Designing a minibinder for a Paenibacillus Pleckstrin homology domain

The target is a bacterial Pleckstrin homology domain-containing protein from Paenibacillus.

Target sequence: MADKFQFNVKVNPAVAMALIKDGMGTGAELLHEELNNVGEGRMIGTLVYERYFLRSGNQAAMVIIADNLQGVCNIRLISAGSSNSMIFKVDWGAGRSFASSVAKILSEYTIE

Starting binder sequence: DDDDEDDEERREIWAEVLEVVLEFFPDLSIDFDDVLEAFSEIDDTEDFVRFLINFIRLAQKYQIALIER

Modelled complex:
Amino acid sequence: MADKFQFNVKVNPAVAMALIKDGMGTGAELLHEELNNVGEGRMIGTLVYERYFLRSGNQAAMVIIADNLQGVCNIRLISAGSSNSMIFKVDWGAGRSFASSVAKILSEYTIE
Amino acid sequence: DDDDEDDEERREIWAEVLEVVLEFFPDLSIDFDDVLEAFSEIDDTEDFVRFLINFIRLAQKYQIALIER
Repeated sequence: MADKFQFNVKVNPAVAMALIKDGMGTGAELLHEELNNVGEGRMIGTLVYERYFLRSGNQAAMVIIADNLQGVCNIRLISAGSSNSMIFKVDWGAGRSFASSVAKILSEYTIE
Repeated sequence: DDDDEDDEERREIWAEVLEVVLEFFPDLSIDFDDVLEAFSEIDDTEDFVRFLINFIRLAQKYQIALIER
């Protein structure tokens, strides 16, 4: 089952994406990165990540969509993992851990 | 054998992601079951991610077009 997280941040999508990439480092494989400028400081961007957990053989995927089309930068995270339901029940899951890493990276910029 | 199991697991993971991605673009007048069916017909594991990326790009293009007009 995929998990969905959504929150707002006080930086624009380009800055948010740069912070995510810097914080993720080489811990996950970046499969796609795209940023579209629509003018007047409005942007919409996408990051697509995949991670392999060598000890368990599990996989996790994450899509991040960042846009400030409505004014404030909204971050939408989607994550899924191969053993997500059992892992999530024990407070450390492949998919949940992956999404939590992004939320932590952005935590000091998060509004609300 | 291990590659085949990994491919099926990867397909399931990305299918779950696609289901949620469809919810991010409710203004698209498309049948979500048709999109998921098209995804299920993909054989090449490298194309799972490509399908998802292309869908997101098209959906965002529609979203941007609505704002500009």

All structures and binding effects here are predicted by computer, not measured.

1. Problem: Do Phe24Asn and Gln60Leu raise the starting binder's predicted affinity? Solution: No, it is about unchanged, and the starting design stays. In helix 1, Phe24 lies against target Lys4, Ile65, Arg76 and Ile78. Asn gives up the isoleucines but hydrogen-bonds to Lys4, perhaps compensating. In helix 3, Leu60 keeps target Ile44 but cannot make Gln's hydrogen bond to Thr46.

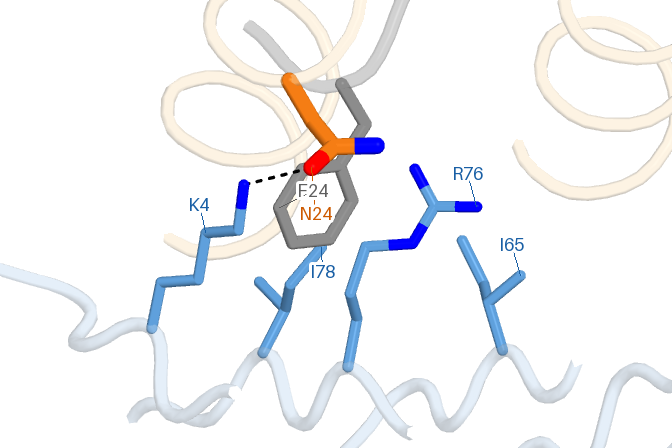
Phe24Asn beside target Lys4, Ile65, Arg76 and Ile78, with the old side chain gray, the new one orange and target residues blue. Throughout, dashed lines are the polar contacts of just the one model drawn; the text follows the consensus of the predictions, so the two can differ.

2. Problem: Could Glu9Arg and Glu16Asp, both in helix 1, boost binding? Solution: Yes, predicted binding improves, making this the best design so far. Arg9 only grazes target Gln59 and Ser82, losing Glu's hydrogen bond to Ser82. The shorter Asp16 preserves the hydrogen bond to target Met1's backbone. These contacts do not explain the gain, and neither replacement can take sole credit.

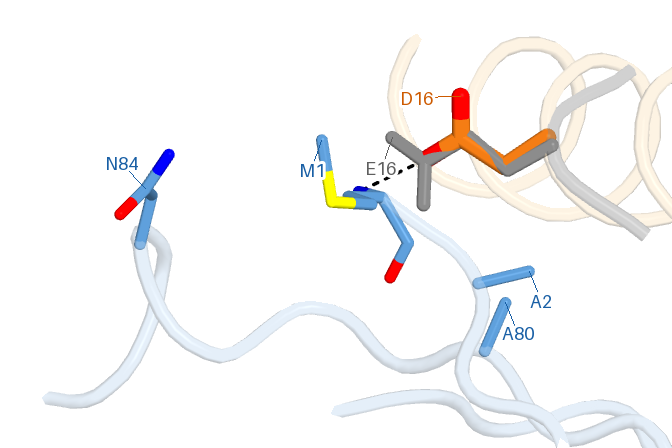
Glu16Asp with target Met1, Ala2, Ala80 and Asn84.

3. Problem: Is binding better after Val21Asn and Glu23Asn in helix 1, or not? Solution: It is predicted to be far worse, so design 2 stays. Asn21 still meets target Ile78, but puts a polar amide against a hydrocarbon side chain, a plausible cost. Asn23 loses the salt bridge to target Lys4, though design 1 loses that too without evident harm.

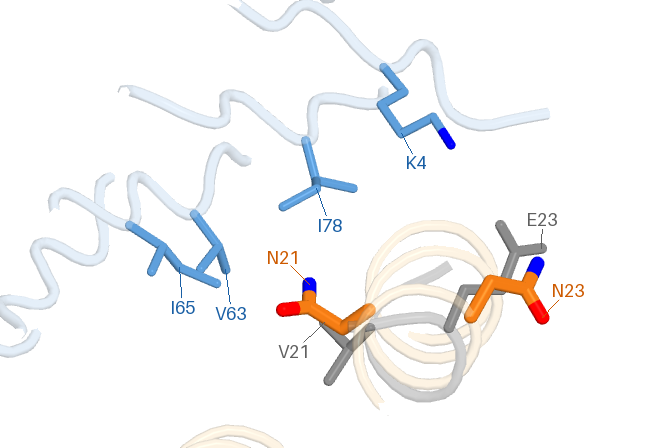
Val21Asn and Glu23Asn with target Lys4, Val63, Ile65 and Ile78.

4. Problem: What happens to binding with Ile56Tyr and Arg57Asn in helix 3? Solution: Predicted binding falls sharply, and both are dropped. Tyr56 trades Ile's contact with target Val63 for Ile65 and a hydrogen bond to Thr46. Asn57 hydrogen-bonds to target His32 but loses Arg's salt bridge to Glu34. The new hydrogen bonds may be a poor exchange for a charge pair and a compact hydrophobic fit.

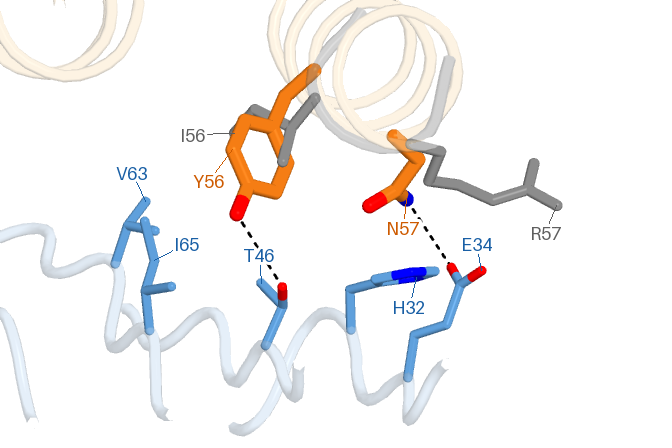
Arg57Asn and Ile56Tyr with target His32, Glu34, Thr46, Val63 and Ile65.

5. Problem: What is the net effect of Asp6Ala and Phe24Val in helix 1? Solution: Little net change in binding is predicted, so design 2 stays. Position 6 loses its backbone hydrogen bond to target Gln59. Val24 retains only target Ile78 from the patch that Phe covers. Together with design 1, this suggests the aromatic ring is dispensable.

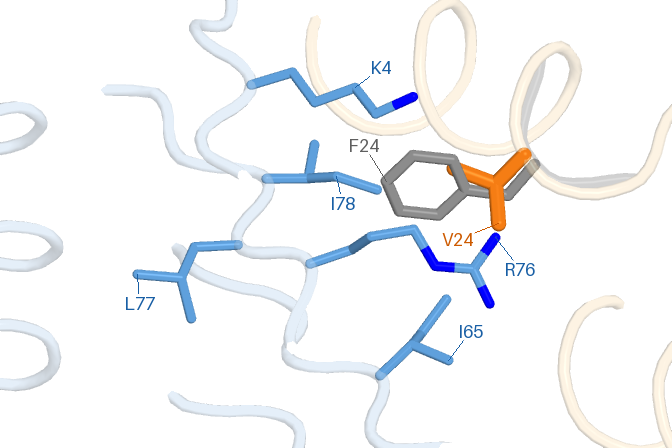
Phe24Val with target Lys4, Ile65, Arg76, Leu77 and Ile78.

6. Problem: What would you expect Val20Ala, Ile56Ala and Gln63Lys to do to binding? Solution: They are predicted to weaken it greatly and are dropped. The binder has no reliable placement, so its new contacts cannot be read. Beforehand, Val20 in helix 1 meets target Ala2, Lys4 and Ile78. In helix 3, Ile56 meets target Val63, while Gln63 has no lasting partner. Trimming both hydrophobic side chains may remove too much buried surface.

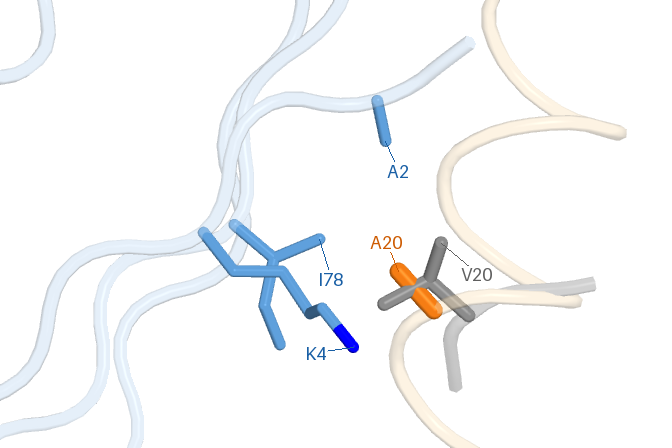
Val20Ala with target Ala2, Lys4 and Ile78.

7. Problem: Do Asp6Ile, Trp14Tyr and Val17Ile, all in helix 1, bring a gain in affinity? Solution: No, predicted affinity is about unchanged, and design 2 stays. Ile6 only brushes target Gln59. Tyr14 keeps Trp's hydrogen bond to target Glu50 and its contact with Ala61, but leaves Leu31 and Val48. Ile17 reaches beyond target Ile78 to Ala61, Val63 and Ala80, so gains and losses may cancel.

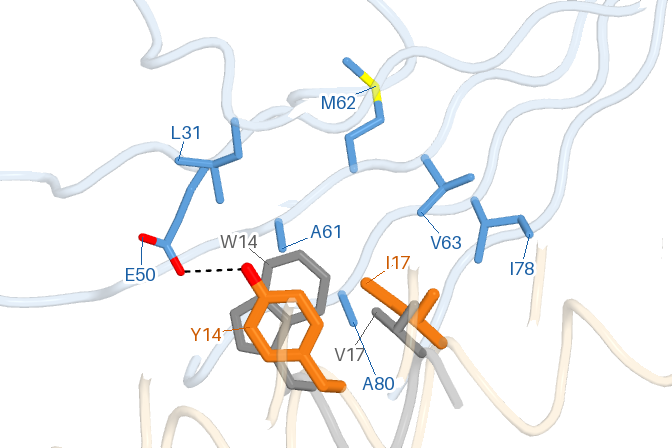
Trp14Tyr and Val17Ile with target Leu31, Glu50, Ala61, Met62, Val63, Ile78 and Ala80.

8. Problem: Could Phe24Val and Ile53Tyr strengthen binding? Solution: No, predicted binding drops steeply, and neither is kept. Val24 now touches only target Ile65. In helix 3, Tyr53 meets target His32 and Val48 just as Ile does, while binder Arg57 loses His32. Since design 5 tolerates Val24, the bulky ring at 53 is the likelier cause.

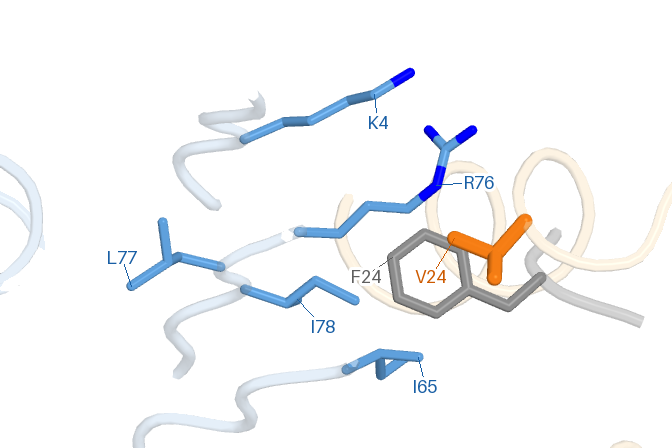
Phe24Val with target Lys4, Ile65, Arg76, Leu77 and Ile78.

9. Problem: Is binding better after Val20Ile and Ile53Phe, or not? Solution: It is predicted to be much worse, so design 2 stays. Ile20 keeps Val's target partners, Ala2, Lys4 and Ile78. Phe53 retains target His32 but swaps Val48 for Glu34, and binder Arg57 again loses His32. This echo of design 8 suggests that a ring crowds the site, though Ile20 may contribute.

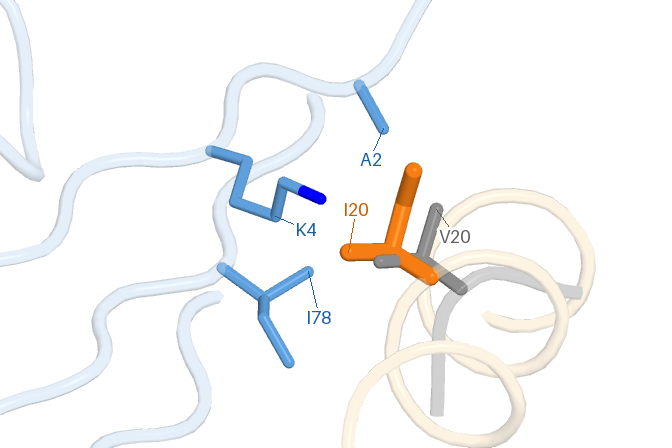
Val20Ile with target Ala2, Lys4 and Ile78.

10. Problem: What happens to binding in the Trp14Lys, Val17Ile variant? Solution: It goes far down in the prediction, and both are dropped. Lys14 holds none of Trp's target contacts, even with the oppositely charged Glu50. The binder shifts, Ile17 meets target Ala2 and Ala80 instead of Ile78, and binder Arg10 loses its salt bridge to Glu50. Design 7 tolerates Ile17 alongside Tyr14, so the missing ring probably matters most.

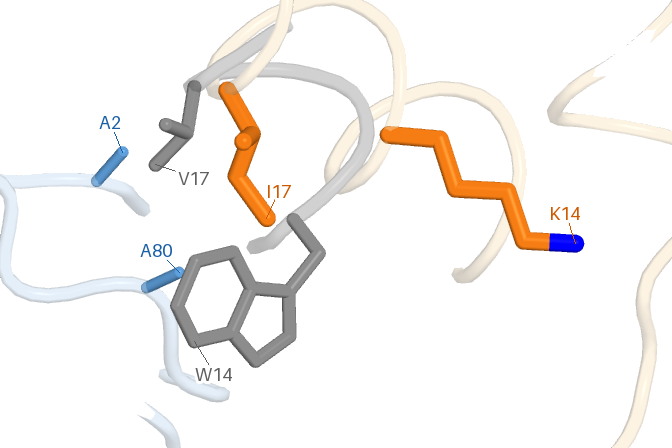
Trp14Lys and Val17Ile with target Ala2 and Ala80, the old binder laid onto the new pose.

11. Problem: What is the net effect of Trp14Tyr and Ile64Leu? Solution: A net gain in binding is predicted, and this becomes the best design so far. Tyr14 again preserves the hydrogen bond to target Glu50 and the contact with Ala61. In helix 3, Leu64 keeps target Val38 but leaves Asn36 and Ile44. Binder Val17, Phe24 and Phe25 gain target Val63, Gln6 and Arg76 respectively, so the benefit may come from better seating overall.

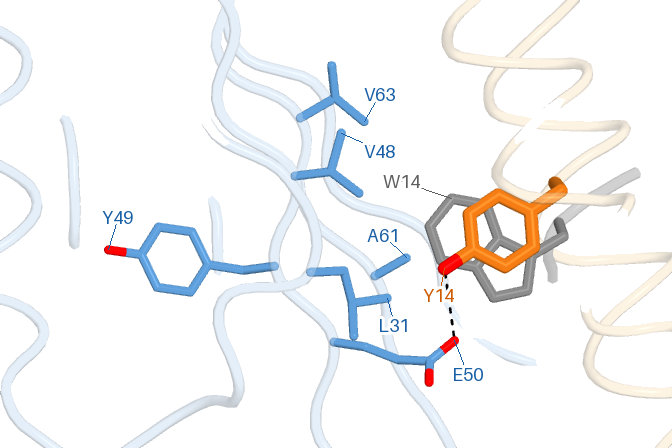
Trp14Tyr with target Leu31, Val48, Tyr49, Glu50, Ala61 and Val63.

12. Problem: What would you expect from Asp6Ile, Arg10Leu and Thr45His? Solution: Predicted binding hardly moves, so design 11 stays. Position 6 remains at the fringe of the interface. In helix 1, Leu10 exchanges Arg's salt bridge to target Glu50 for contact with Gln59. In helix 3, His45 hydrogen-bonds to Glu50, where Thr has no stable partner, possibly offsetting that loss.

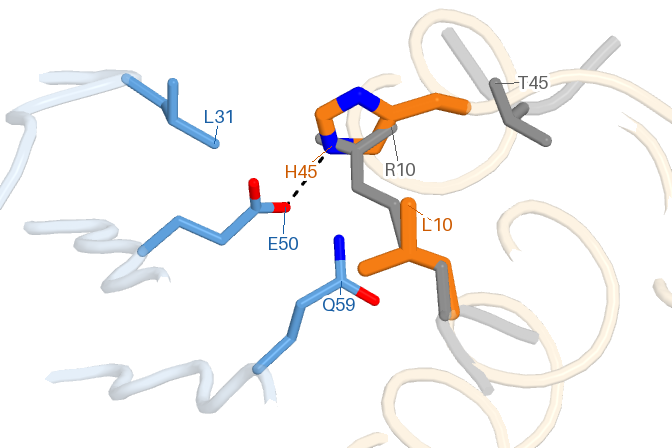
Arg10Leu and Thr45His with target Leu31, Glu50 and Gln59.

13. Problem: Do Asp1Asn, Arg10Leu and Ile53Ala increase affinity? Solution: Yes, predicted affinity improves, making this the best design so far. Position 1, in the opening loop, has no lasting target contact either way. Leu10 again trades target Glu50 for Gln59. Ala53 still touches target His32, and binder Val49 gains Leu31, His32 and Val48. A small residue at 53 may let helix 3 settle closer, consistent with designs 8 and 9, although its effect is not isolated.

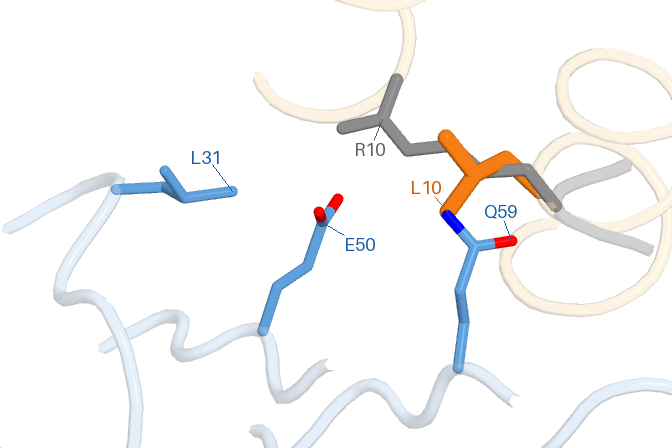
Arg10Leu with target Leu31, Glu50 and Gln59.

14. Problem: Could Val17Ile, Phe55Tyr and Gln63Lys boost binding? Solution: No, predicted binding falls, and design 13 stays. Ile17 adds target Ala61, Val63 and Ala80, while position 55 in helix 3 stays clear of the target. Gln63 skims target Leu69 and Gln70, whereas Lys forms a salt bridge with Asp67 but sits near the positive Arg76. Binder Gln60 also loses target Ile65 and its hydrogen bond to Ala66's backbone. That loss and charge repulsion may outweigh the additions.

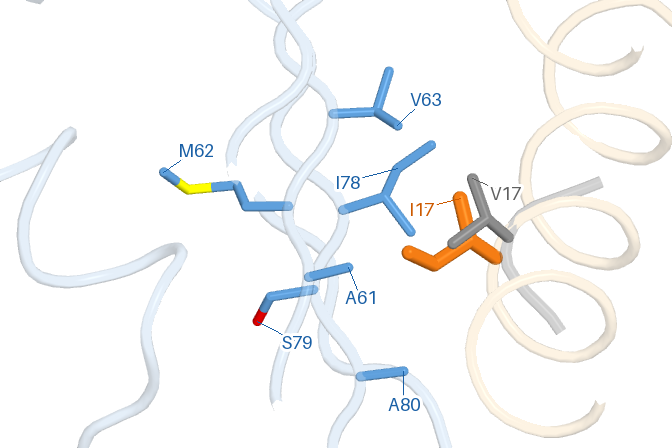
Val17Ile with target Ala61, Met62, Val63, Ile78, Ser79 and Ala80.

15. Problem: Is binding better after Glu12His and Phe25Gln, or not? Solution: It is predicted to be far worse, and both are dropped. In helix 1, His12 loses Glu's hydrogen bond to target Ser83. In the following loop, Phe25 rests against target Ile65 and Arg76, whereas Gln scarcely reaches Arg76. Losing either the hydrogen bond or the hydrophobic cover could explain the fall.

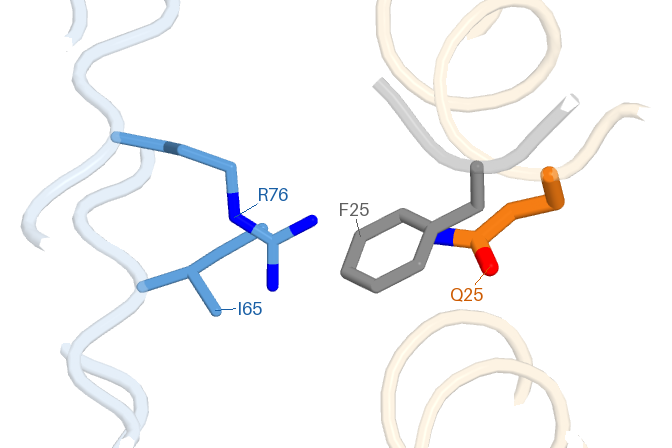
Phe25Gln with target Ile65 and Arg76.

16. Problem: What happens to binding with Val49Leu and Leu52Met in helix 3? Solution: Predicted binding goes down, so design 13 stays. Leu49 keeps target Leu31, His32 and Val48, and Met52 presses against target Val48 and Val63, which Leu only grazes. However, binder Tyr14 loses target Ala61 and its hydrogen bond to Glu50. The longer side chains may be nudging it aside.

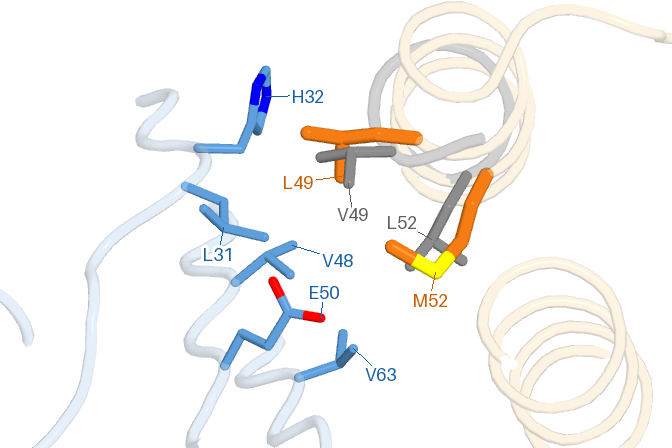
Val49Leu and Leu52Met with target Leu31, His32, Val48, Glu50 and Val63.

17. Problem: What is the net effect of Asp3Pro and Leu52Val? Solution: Essentially no change in binding is predicted, and neither is kept. Position 3, in the opening loop, has no stable target partner before or after. Val52 withdraws from target Val48 and Val63, suggesting that Leu's light touch there contributes little.

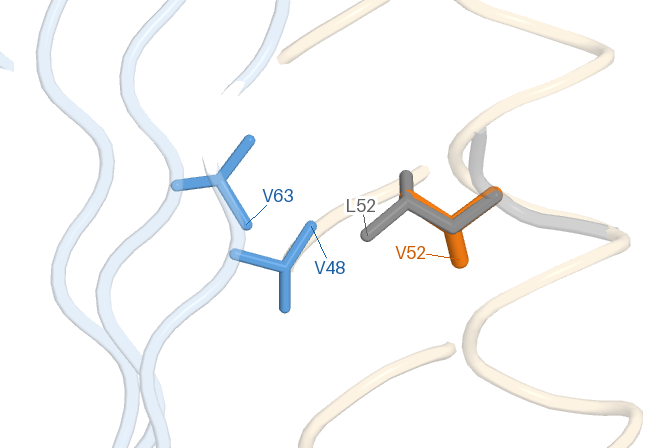
Leu52Val with target Val48 and Val63.

Design 13 is the best overall, with a confidently modelled interface and far better predicted binding than the start. It carries Asp1Asn, Glu9Arg, Arg10Leu, Trp14Tyr, Glu16Asp, Ile53Ala and Ile64Leu.

Final binder sequence: NDDDEDDERLREIYADVLEVVLEFFPDLSIDFDDVLEAFSEIDDTEDFVRFLANFIRLAQKYQLALIER

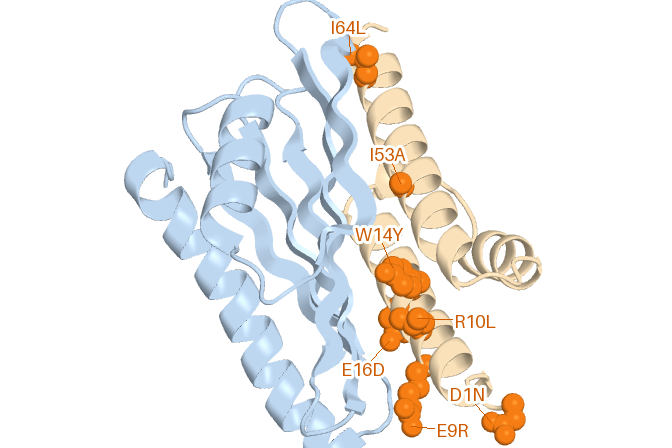
The final complex, with the target pale blue, the binder pale orange and side chains that differ from the start as orange spheres.

The predictions favor hydrophobic cover of the target's strands, with polar partners around it. In and just after helix 1, binder Ile13 covers target Ala61 and Ala80, Val17 and Val20 meet Ile78, and Phe25 covers Ile65 and Arg76. Position 14 suits an aromatic residue able to hydrogen-bond to target Glu50. Binder Glu12 and Asp16 accept hydrogen bonds from target Ser83 and Met1's backbone, while positions 6, 10 and 24 appear more forgiving.

In helix 3, the predictions favor compact Val49 and Ala53 by target His32, Ile56 against target Ile65, and Leu64 against target Val38 and Leu69. Binder Arg57 and Glu68 pair with target Glu34 and Arg42, and binder Gln60 hydrogen-bonds to target Ala66 and Asp67.

Because replacements come in groups, the cautions are inferences. The predictions disfavor rings at binder position 53, Lys at 14 or 63, polar residues at 21 or 25, trimming 20 and 56 together, and lengthening 49 and 52 together.